# Side-chain swaps in a minibinder against a DUF3303 protein

The binder covered a helix and a neighbouring strand of its target, a DUF3303 domain-containing protein from the TACK group. This surface combined a nonpolar patch with threonines and a run of charged side chains, and the 94-residue minibinder met it mainly with helices 2 and 3. All structures and binding effects here were computed, and none was measured in an experiment.

Target sequence: MPTYIYFVLYKLKELSPEEEERARNEWEKITEEWPPEVRLIGVYDHAWGTEYNGIMVLESESMDSFTRFWKWFRDKVRWYVPETRTIIATKR

Starting binder: SDDERIEDLRRRIKAASPDPDVRDFVDQLVGFYRIGPAAEGARDLQSLLNEVNELDDFLPNNPEVMRLLRRLLRAQVRALRRRARRERRRSGRR

Predicted complex (target, then binder):
């Protein structure tokens, strides 16, 4: 069975200092509750050459685990991540 | 062809909705359809189709988009089941 790799290009809302602190605190809680079926490889800011602000790279072994994760994750971050585009590949 | 119908439904969903979450999710569904193992993909997409009311909670409530998403999922499941049958026949010759 393949490992799926997800390249999630994201846009960020401009945040006030208070909103930045809120987002940081929520990220800490998100990492505590992170489902093990989807693995965070890395978060890469300042993506030059695209209209997006960064790239989040994830892995999973099934579509089903990623879809459940994505709904959960989008619900948590929607207020400051207004748009994403997900490119899906298989790992050799 | 199955691929042409699936692509048409993707375009129609994107035309019906400006919502970035809907547009990203549709692209995710087509991505899984294209690169996933046929039998596993058929099971996974059928599970999503069976839980269609939970999709309403996942995406903004738009009846036209939801109808098109159901049609997309049905088309994808049918196509993957056909492909899985072909793959079983080829595997059975080994």
């Amino acid at each position: 069975m393949p490992t799926y790799i997800y390249f999630v290009l994201y846009k960020l809302k401009e945040l006030s200092p208070e909103e930045e602190e809120r987002a940081r605190n929520e990220w800490e809680k998100i990492t505590e509750e992170w489902p093990p079926e989807v693995r965070l490889i890395g978060v890469y800011d300042h993506a030059w050459g695209t209209e997006y602000n960064g790239i989040m790279v994830l892995e999973s072994e099934s579509m089903d685990s990623f879809t459940r994760f994505w709904k959960w994750f989008r619900d948590k971050v929607r207020w400051y991540v207004p748009e994403t585009r997900t490119i899906i590949a298989t790992k050799r | 062809s199955d691929d042409e119908r699936i692509e048409d439904l993707r375009r129609r969903i994107k035309a019906a909705s400006p919502d970035p979450d809907v547009r990203d999710f549709v692209d995710q569904l087509v991505g899984f359809y294209r690169i996933g193992p046929a039998a596993e993909g058929a099971r996974d997409l059928q599970s999503l189709l069976n839980e269609v009311n939970e999709l309403d909670d996942f995406l903004p409530n738009n009846p036209e988009v939801m109808r098109l998403l159901r049609r997309l999922l049905r088309a994808q499941v049918r196509a993957l089941r056909r492909r899985a049958r072909r793959e079983r026949r080829r595997s059975g010759r080994r």

Each mutant was compared with the baseline, meaning the best design up to that point.

## D44E

In a word, the predicted effect of D44E was neutral. On binder helix 3, D44 rested against target M63. The longer glutamate also reached S62 and hydrogen-bonded to the backbone of M63 and D64, but this brought no clear advantage, and aspartate stayed.

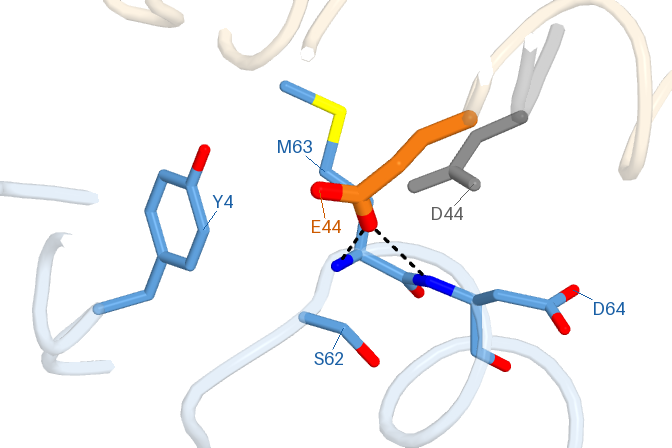
D44E, with the old side chain in gray, the new one in orange, and target Y4, S62, M63 and D64 in blue. These views use one predicted model apiece and draw its polar contacts as dashes; only those that persist from model to model count as bonds in the text.

## F32H

F32H was predicted to make the binder far weaker than the baseline. On helix 2, F32 had nestled among target Y4, Y6, M63, F66 and I88, whereas the mutant could not be placed reliably. A smaller, more polar ring probably suited this greasy patch poorly.

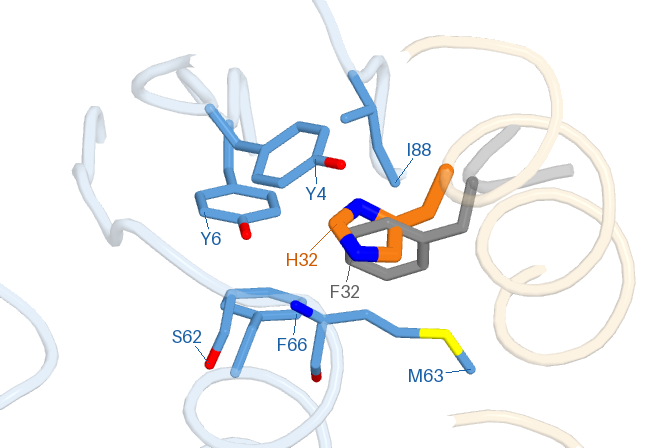
F32H laid onto the earlier pose, with target Y4, Y6, M63, F66 and I88.

## G36A

Against the baseline, G36A raised predicted affinity. This loop position only grazed target Y4 with either residue. Elsewhere, binder D44 gained contact with target S62 and a hydrogen bond to the D64 backbone, and binder E51 formed a salt bridge with target R68. Alanine may have steadied the loop leading into helix 3. The swap was carried forward.

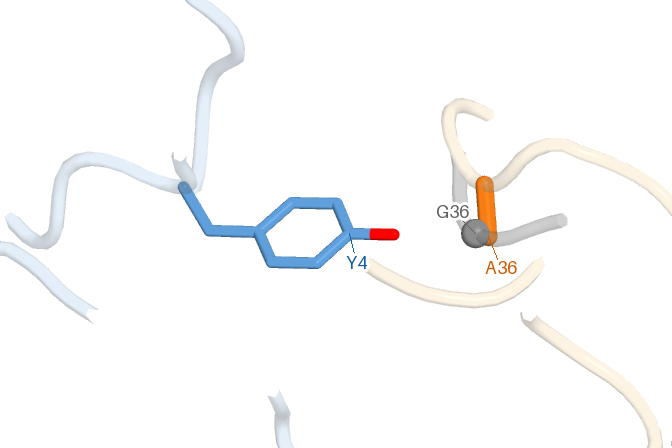
G36A beside target Y4.

## I35E

Modelled with the target, the I35E mutant appeared to bind far more weakly. I35, on helix 2, had lain across target Y4, I88, A89 and T90, and no dependable arrangement emerged with glutamate. The likely cost was pulling a charge out of water onto a largely nonpolar surface.

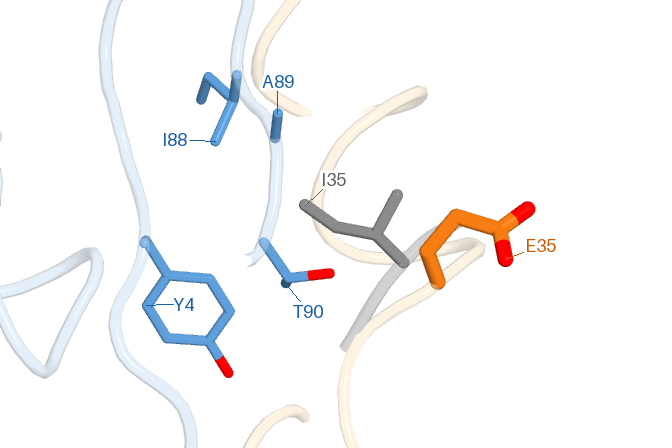
I35E laid onto the earlier pose, with target Y4, I88, A89 and T90.

## D24L

The short verdict on D24L was far worse predicted binding. From helix 2, D24 had hydrogen-bonded to target T84 and T86, including the T86 backbone, while touching R85. Leucine's side chain cannot make such bonds, which may explain why the mutant's placement was uncertain.

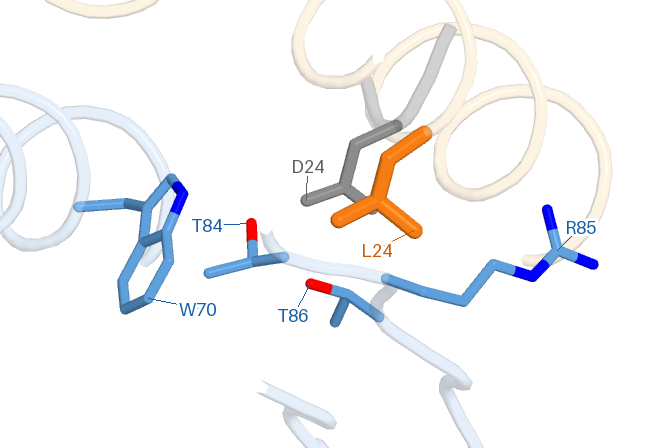
D24L laid onto the earlier pose, with target W70, T84, R85 and T86.

## S47A

S47A was expected to leave the binder about as potent as the baseline. The helix 3 serine had hydrogen-bonded to target D64, which alanine hardly reached. That bond seemed to be worth little, perhaps because water could replace it. The swap was not kept.

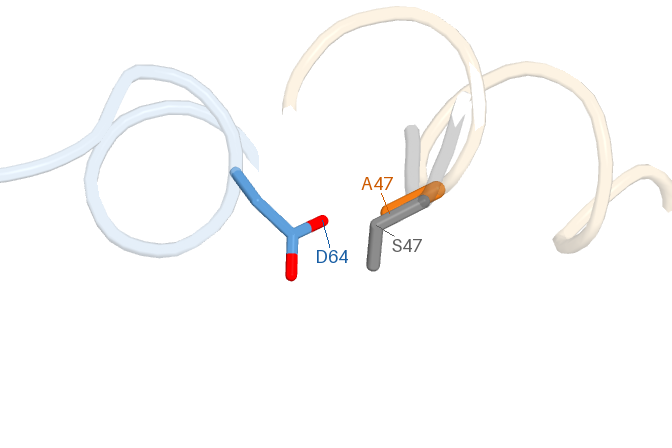
S47A beside target D64.

## D44L

Relative to the baseline, D44L sharply lowered computed affinity. Despite sitting near the like charge of target D64, binder D44 had hydrogen-bonded to the backbone of target M63 and D64. Leucine gave no trustworthy complex. Since glutamate had been tolerated, the position seemed to need a polar partner for that backbone more than an exact length.

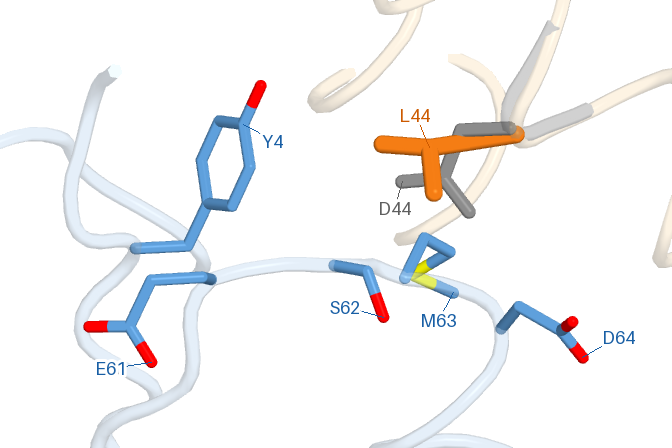
D44L laid onto the earlier pose, with target E61, S62, M63 and D64.

## D24E

In the modelled complex, the D24E mutant looked like a weaker binder. Glutamate kept the hydrogen bonds to target T84 and T86 but lost contact with R85, and binder P20 came away from target E83. Together with D24L, this suggested that both the carboxylate and its short reach mattered.

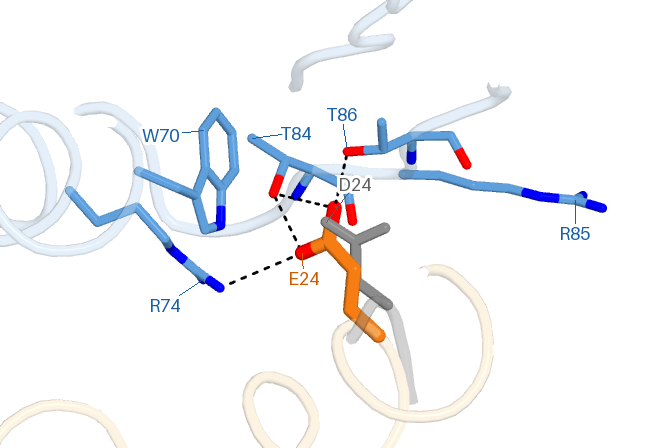
D24E with target W70, R74, T84, R85 and T86.

## L48I

Put briefly, L48I was predicted to be far better. On helix 3, leucine had leaned on target T67 alone, while isoleucine also met M63 and D64. Binder D21 and D24 gained contact with target W70, the latter including a hydrogen bond, although binder D44 lost its bond to the target D64 backbone. Branching closer to the main chain probably fitted the target helix more snugly. This mutant became the baseline.

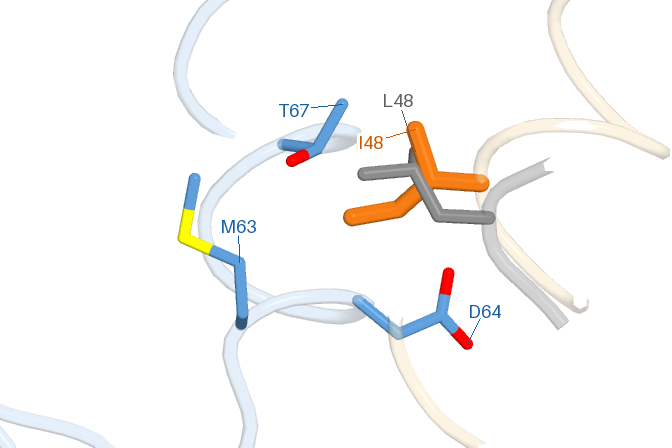
L48I with target M63, D64 and T67.

## P60G

P60G rendered the binder more potent in the prediction. Neither residue at this loop position made lasting contact with the target. However, binder D24, L55 and F58 gained packing against target T86, T67 and W70, respectively. Binder D21 lost packing with target W70 and R74, and binder D24 lost its hydrogen bond to W70. A more flexible loop may have let helix 3 settle differently. The swap joined the baseline.

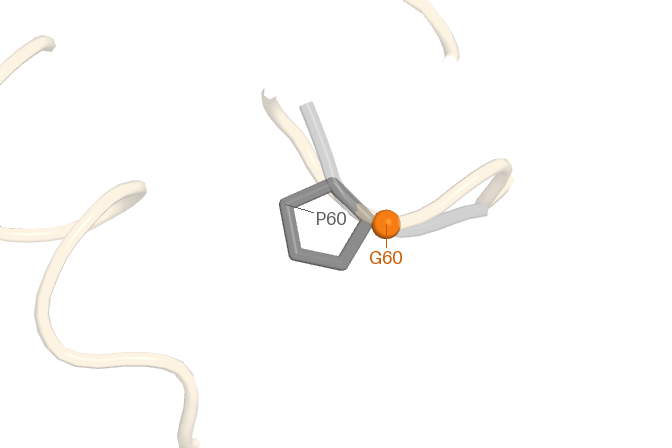
P60G, with no target residue close enough to draw.

## Q28H

Compared with the new baseline, Q28H lowered predicted affinity. Q28, on helix 2, had lain against target W70, T86 and I88 and hydrogen-bonded to T86. Histidine kept that packing and added M63 but lost the bond, while binder L55 left target T67. These losses seemingly outweighed extra packing around target W70.

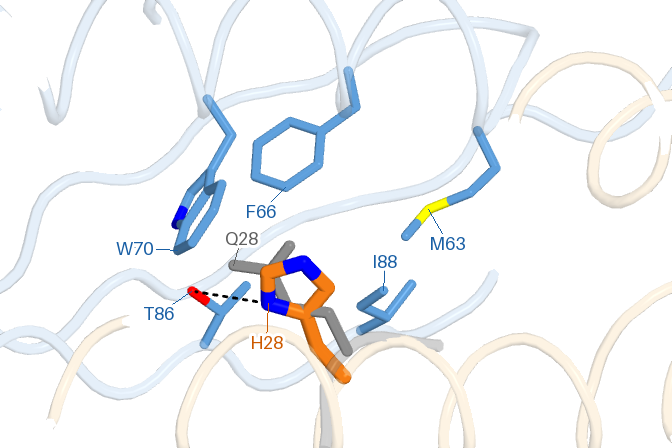
Q28H with target M63, F66, W70, T86 and I88.

## R23N

The R23N mutant, once modelled, seemed no different as a binder. R23 on helix 2 had formed a salt bridge with target E83, whereas asparagine held no steady contact. Ion pairs open to water often contribute little, which may have applied here. Arginine stayed.

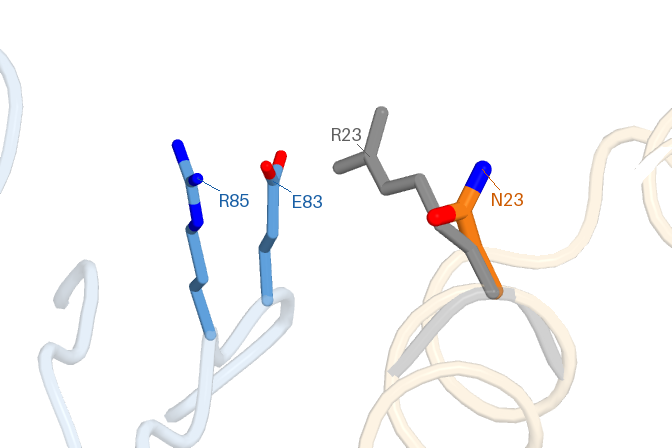
R23N with target E83 and R85.

## A36S

The one-word prediction for A36S was worse. Serine, like alanine, only brushed target Y4. Binder D21, D24 and F25 gained contact with target W70, and binder L55 lost target T67. The local contacts did not explain the result, though alanine's advantage over both glycine and serine hinted that the loop preferred a small nonpolar side chain.

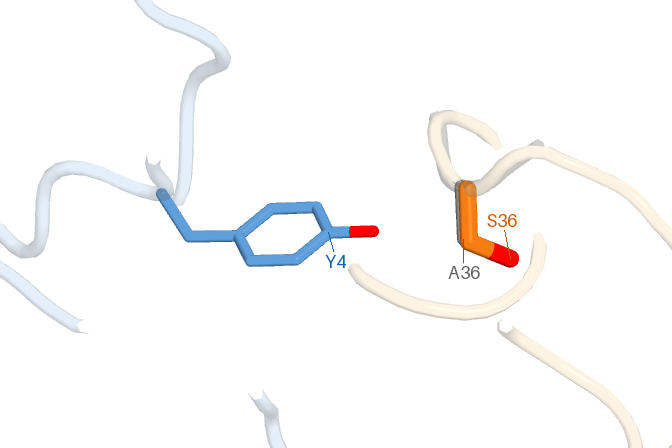
A36S beside target Y4.

## F58L

F58L was predicted to leave potency about level with the baseline. The helix 3 phenylalanine had rested on target W70, K71 and R74. Leucine kept these contacts and added R78, to which its backbone also hydrogen-bonded. An aromatic ring appeared unnecessary here, but the baseline was unchanged.

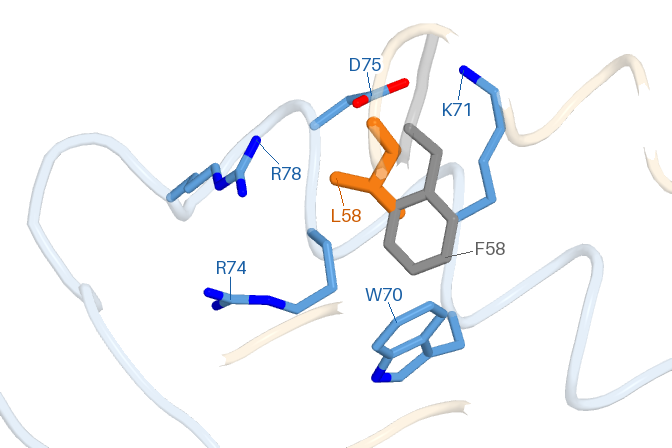
F58L with target W70, K71, R74, D75 and R78.

## L29Y

Set against the baseline, L29Y reduced computed affinity. On helix 2, leucine had scarcely reached target M63, while tyrosine pressed against it and hydrogen-bonded to T67. Binder S47 traded packing for a hydrogen bond with target D64, and binder I48 and L55 both lost target T67. The bulky ring may have crowded helix 3 away from that threonine.

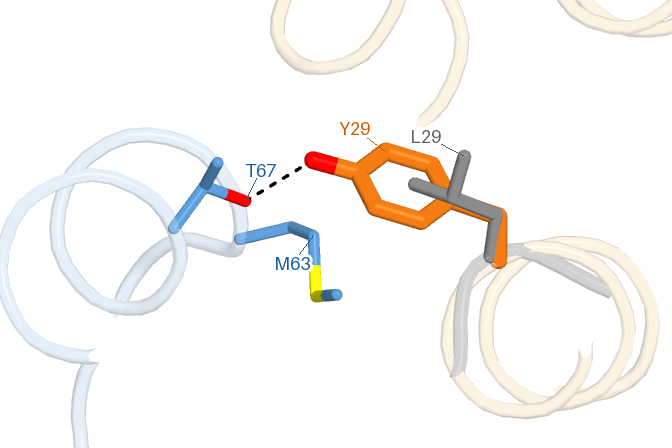
L29Y with target M63 and T67.

## E54D

Modelled in the complex, the E54D mutant appeared to bind about as well as the baseline. Either acid at this helix 3 position only skimmed target K71, so shortening it probably had little to disturb. Glutamate was retained.

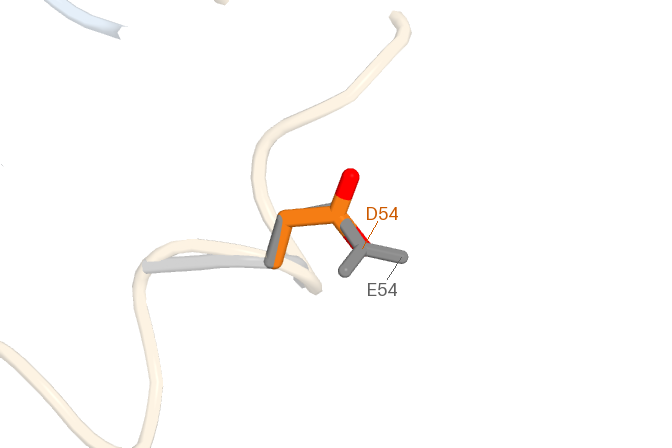
E54D, with no target residue near enough to show.

## Q28Y

Summed up, Q28Y was worse for predicted binding. Tyrosine added packing with target M63 and F66 and a hydrogen bond to T67, and nearby binder residues gained contact with target W70. As with histidine, however, the bond to target T86 disappeared and binder L55 left T67. A larger footprint apparently could not replace glutamine's fit.

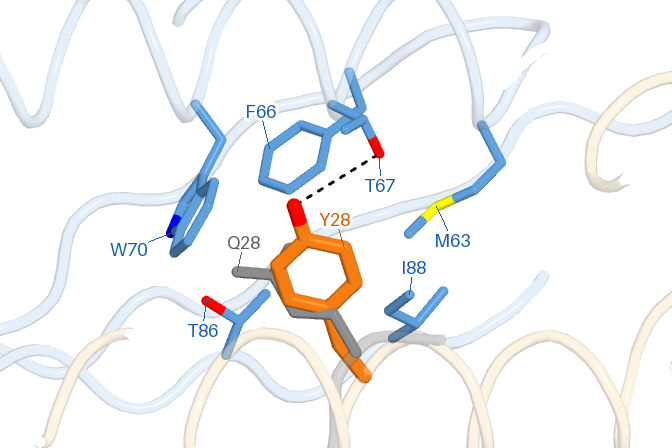
Q28Y with target M63, F66, T67, W70, T86 and I88.

## S91R

S91R left the binder's expected potency essentially unchanged. Neither serine nor arginine at this helix 4 position engaged the target steadily, so the added charge had no evident partner there. The swap was not adopted.

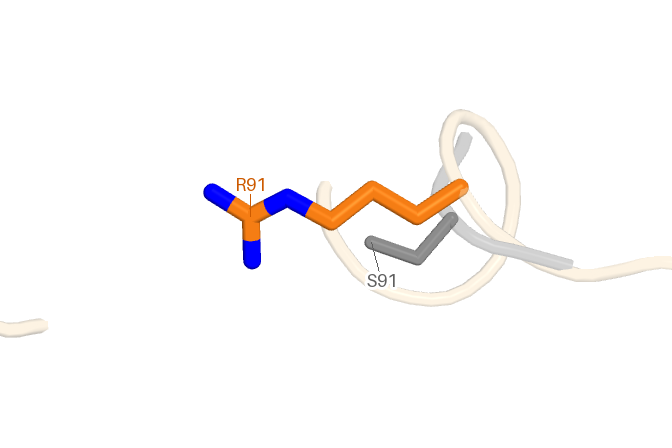
S91R, with no target residue within drawing range.

## R23Q

R23Q kept predicted affinity near the baseline. Glutamine, like asparagine, gave up the salt bridge to target E83 and found no lasting replacement. This supported the inference that the ion pair was dispensable, and the baseline stood.

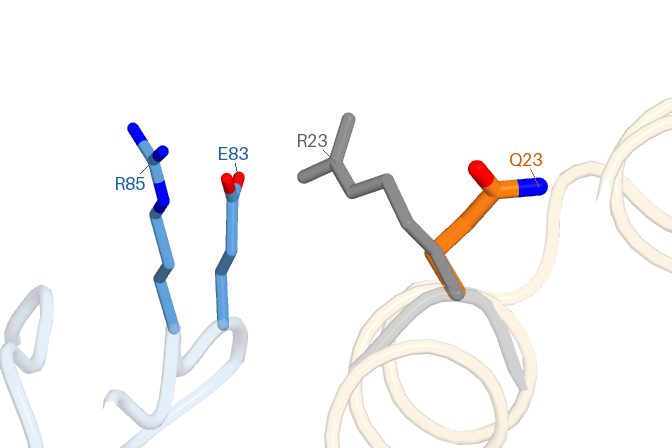
R23Q with target E83 and R85.

## G36A, L48I and P60G together

The best design overall carried G36A, L48I and P60G. It was predicted to bind far better than the start, and its interface was modelled with confidence.

Final binder: SDDERIEDLRRRIKAASPDPDVRDFVDQLVGFYRIAPAAEGARDLQSILNEVNELDDFLGNNPEVMRLLRRLLRAQVRALRRRARRERRRSGRR

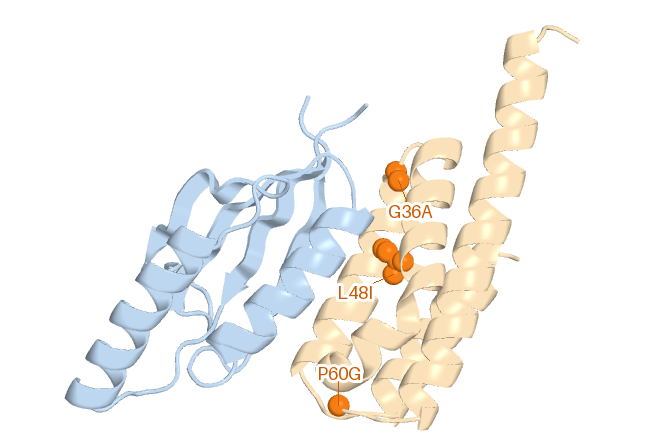
The final complex, with the target in pale blue, the binder in pale orange, and the side chains that differ from the start as orange spheres.

## What this target wanted from a binder

On binder helix 2, the predictions favored nonpolar F32 and I35 over the patch around target Y4, and a polar or charged replacement was very costly. Along the target strand they favored well-fitted hydrogen-bonding groups: a short carboxylate at binder position 24 for target T84 and T86, and glutamine at binder position 28 for T86.

On helix 3, they favored an acidic residue at position 44 against the backbone of target M63, isoleucine at 48 across target M63, D64 and T67, and either phenylalanine or leucine at 58. In the binder's loops, alanine at 36 and glycine at 60 were preferred despite little or no direct contact. Binder positions 23, 47, 54 and 91 tolerated the swaps tried.

The predictions argued against leucine at binder positions 24 or 44, a longer acid at 24, serine at 36, and aromatic rings at 28 or 29. Those rings added contacts but gave up existing ones with target T86 or T67, and their modelled binding was weaker.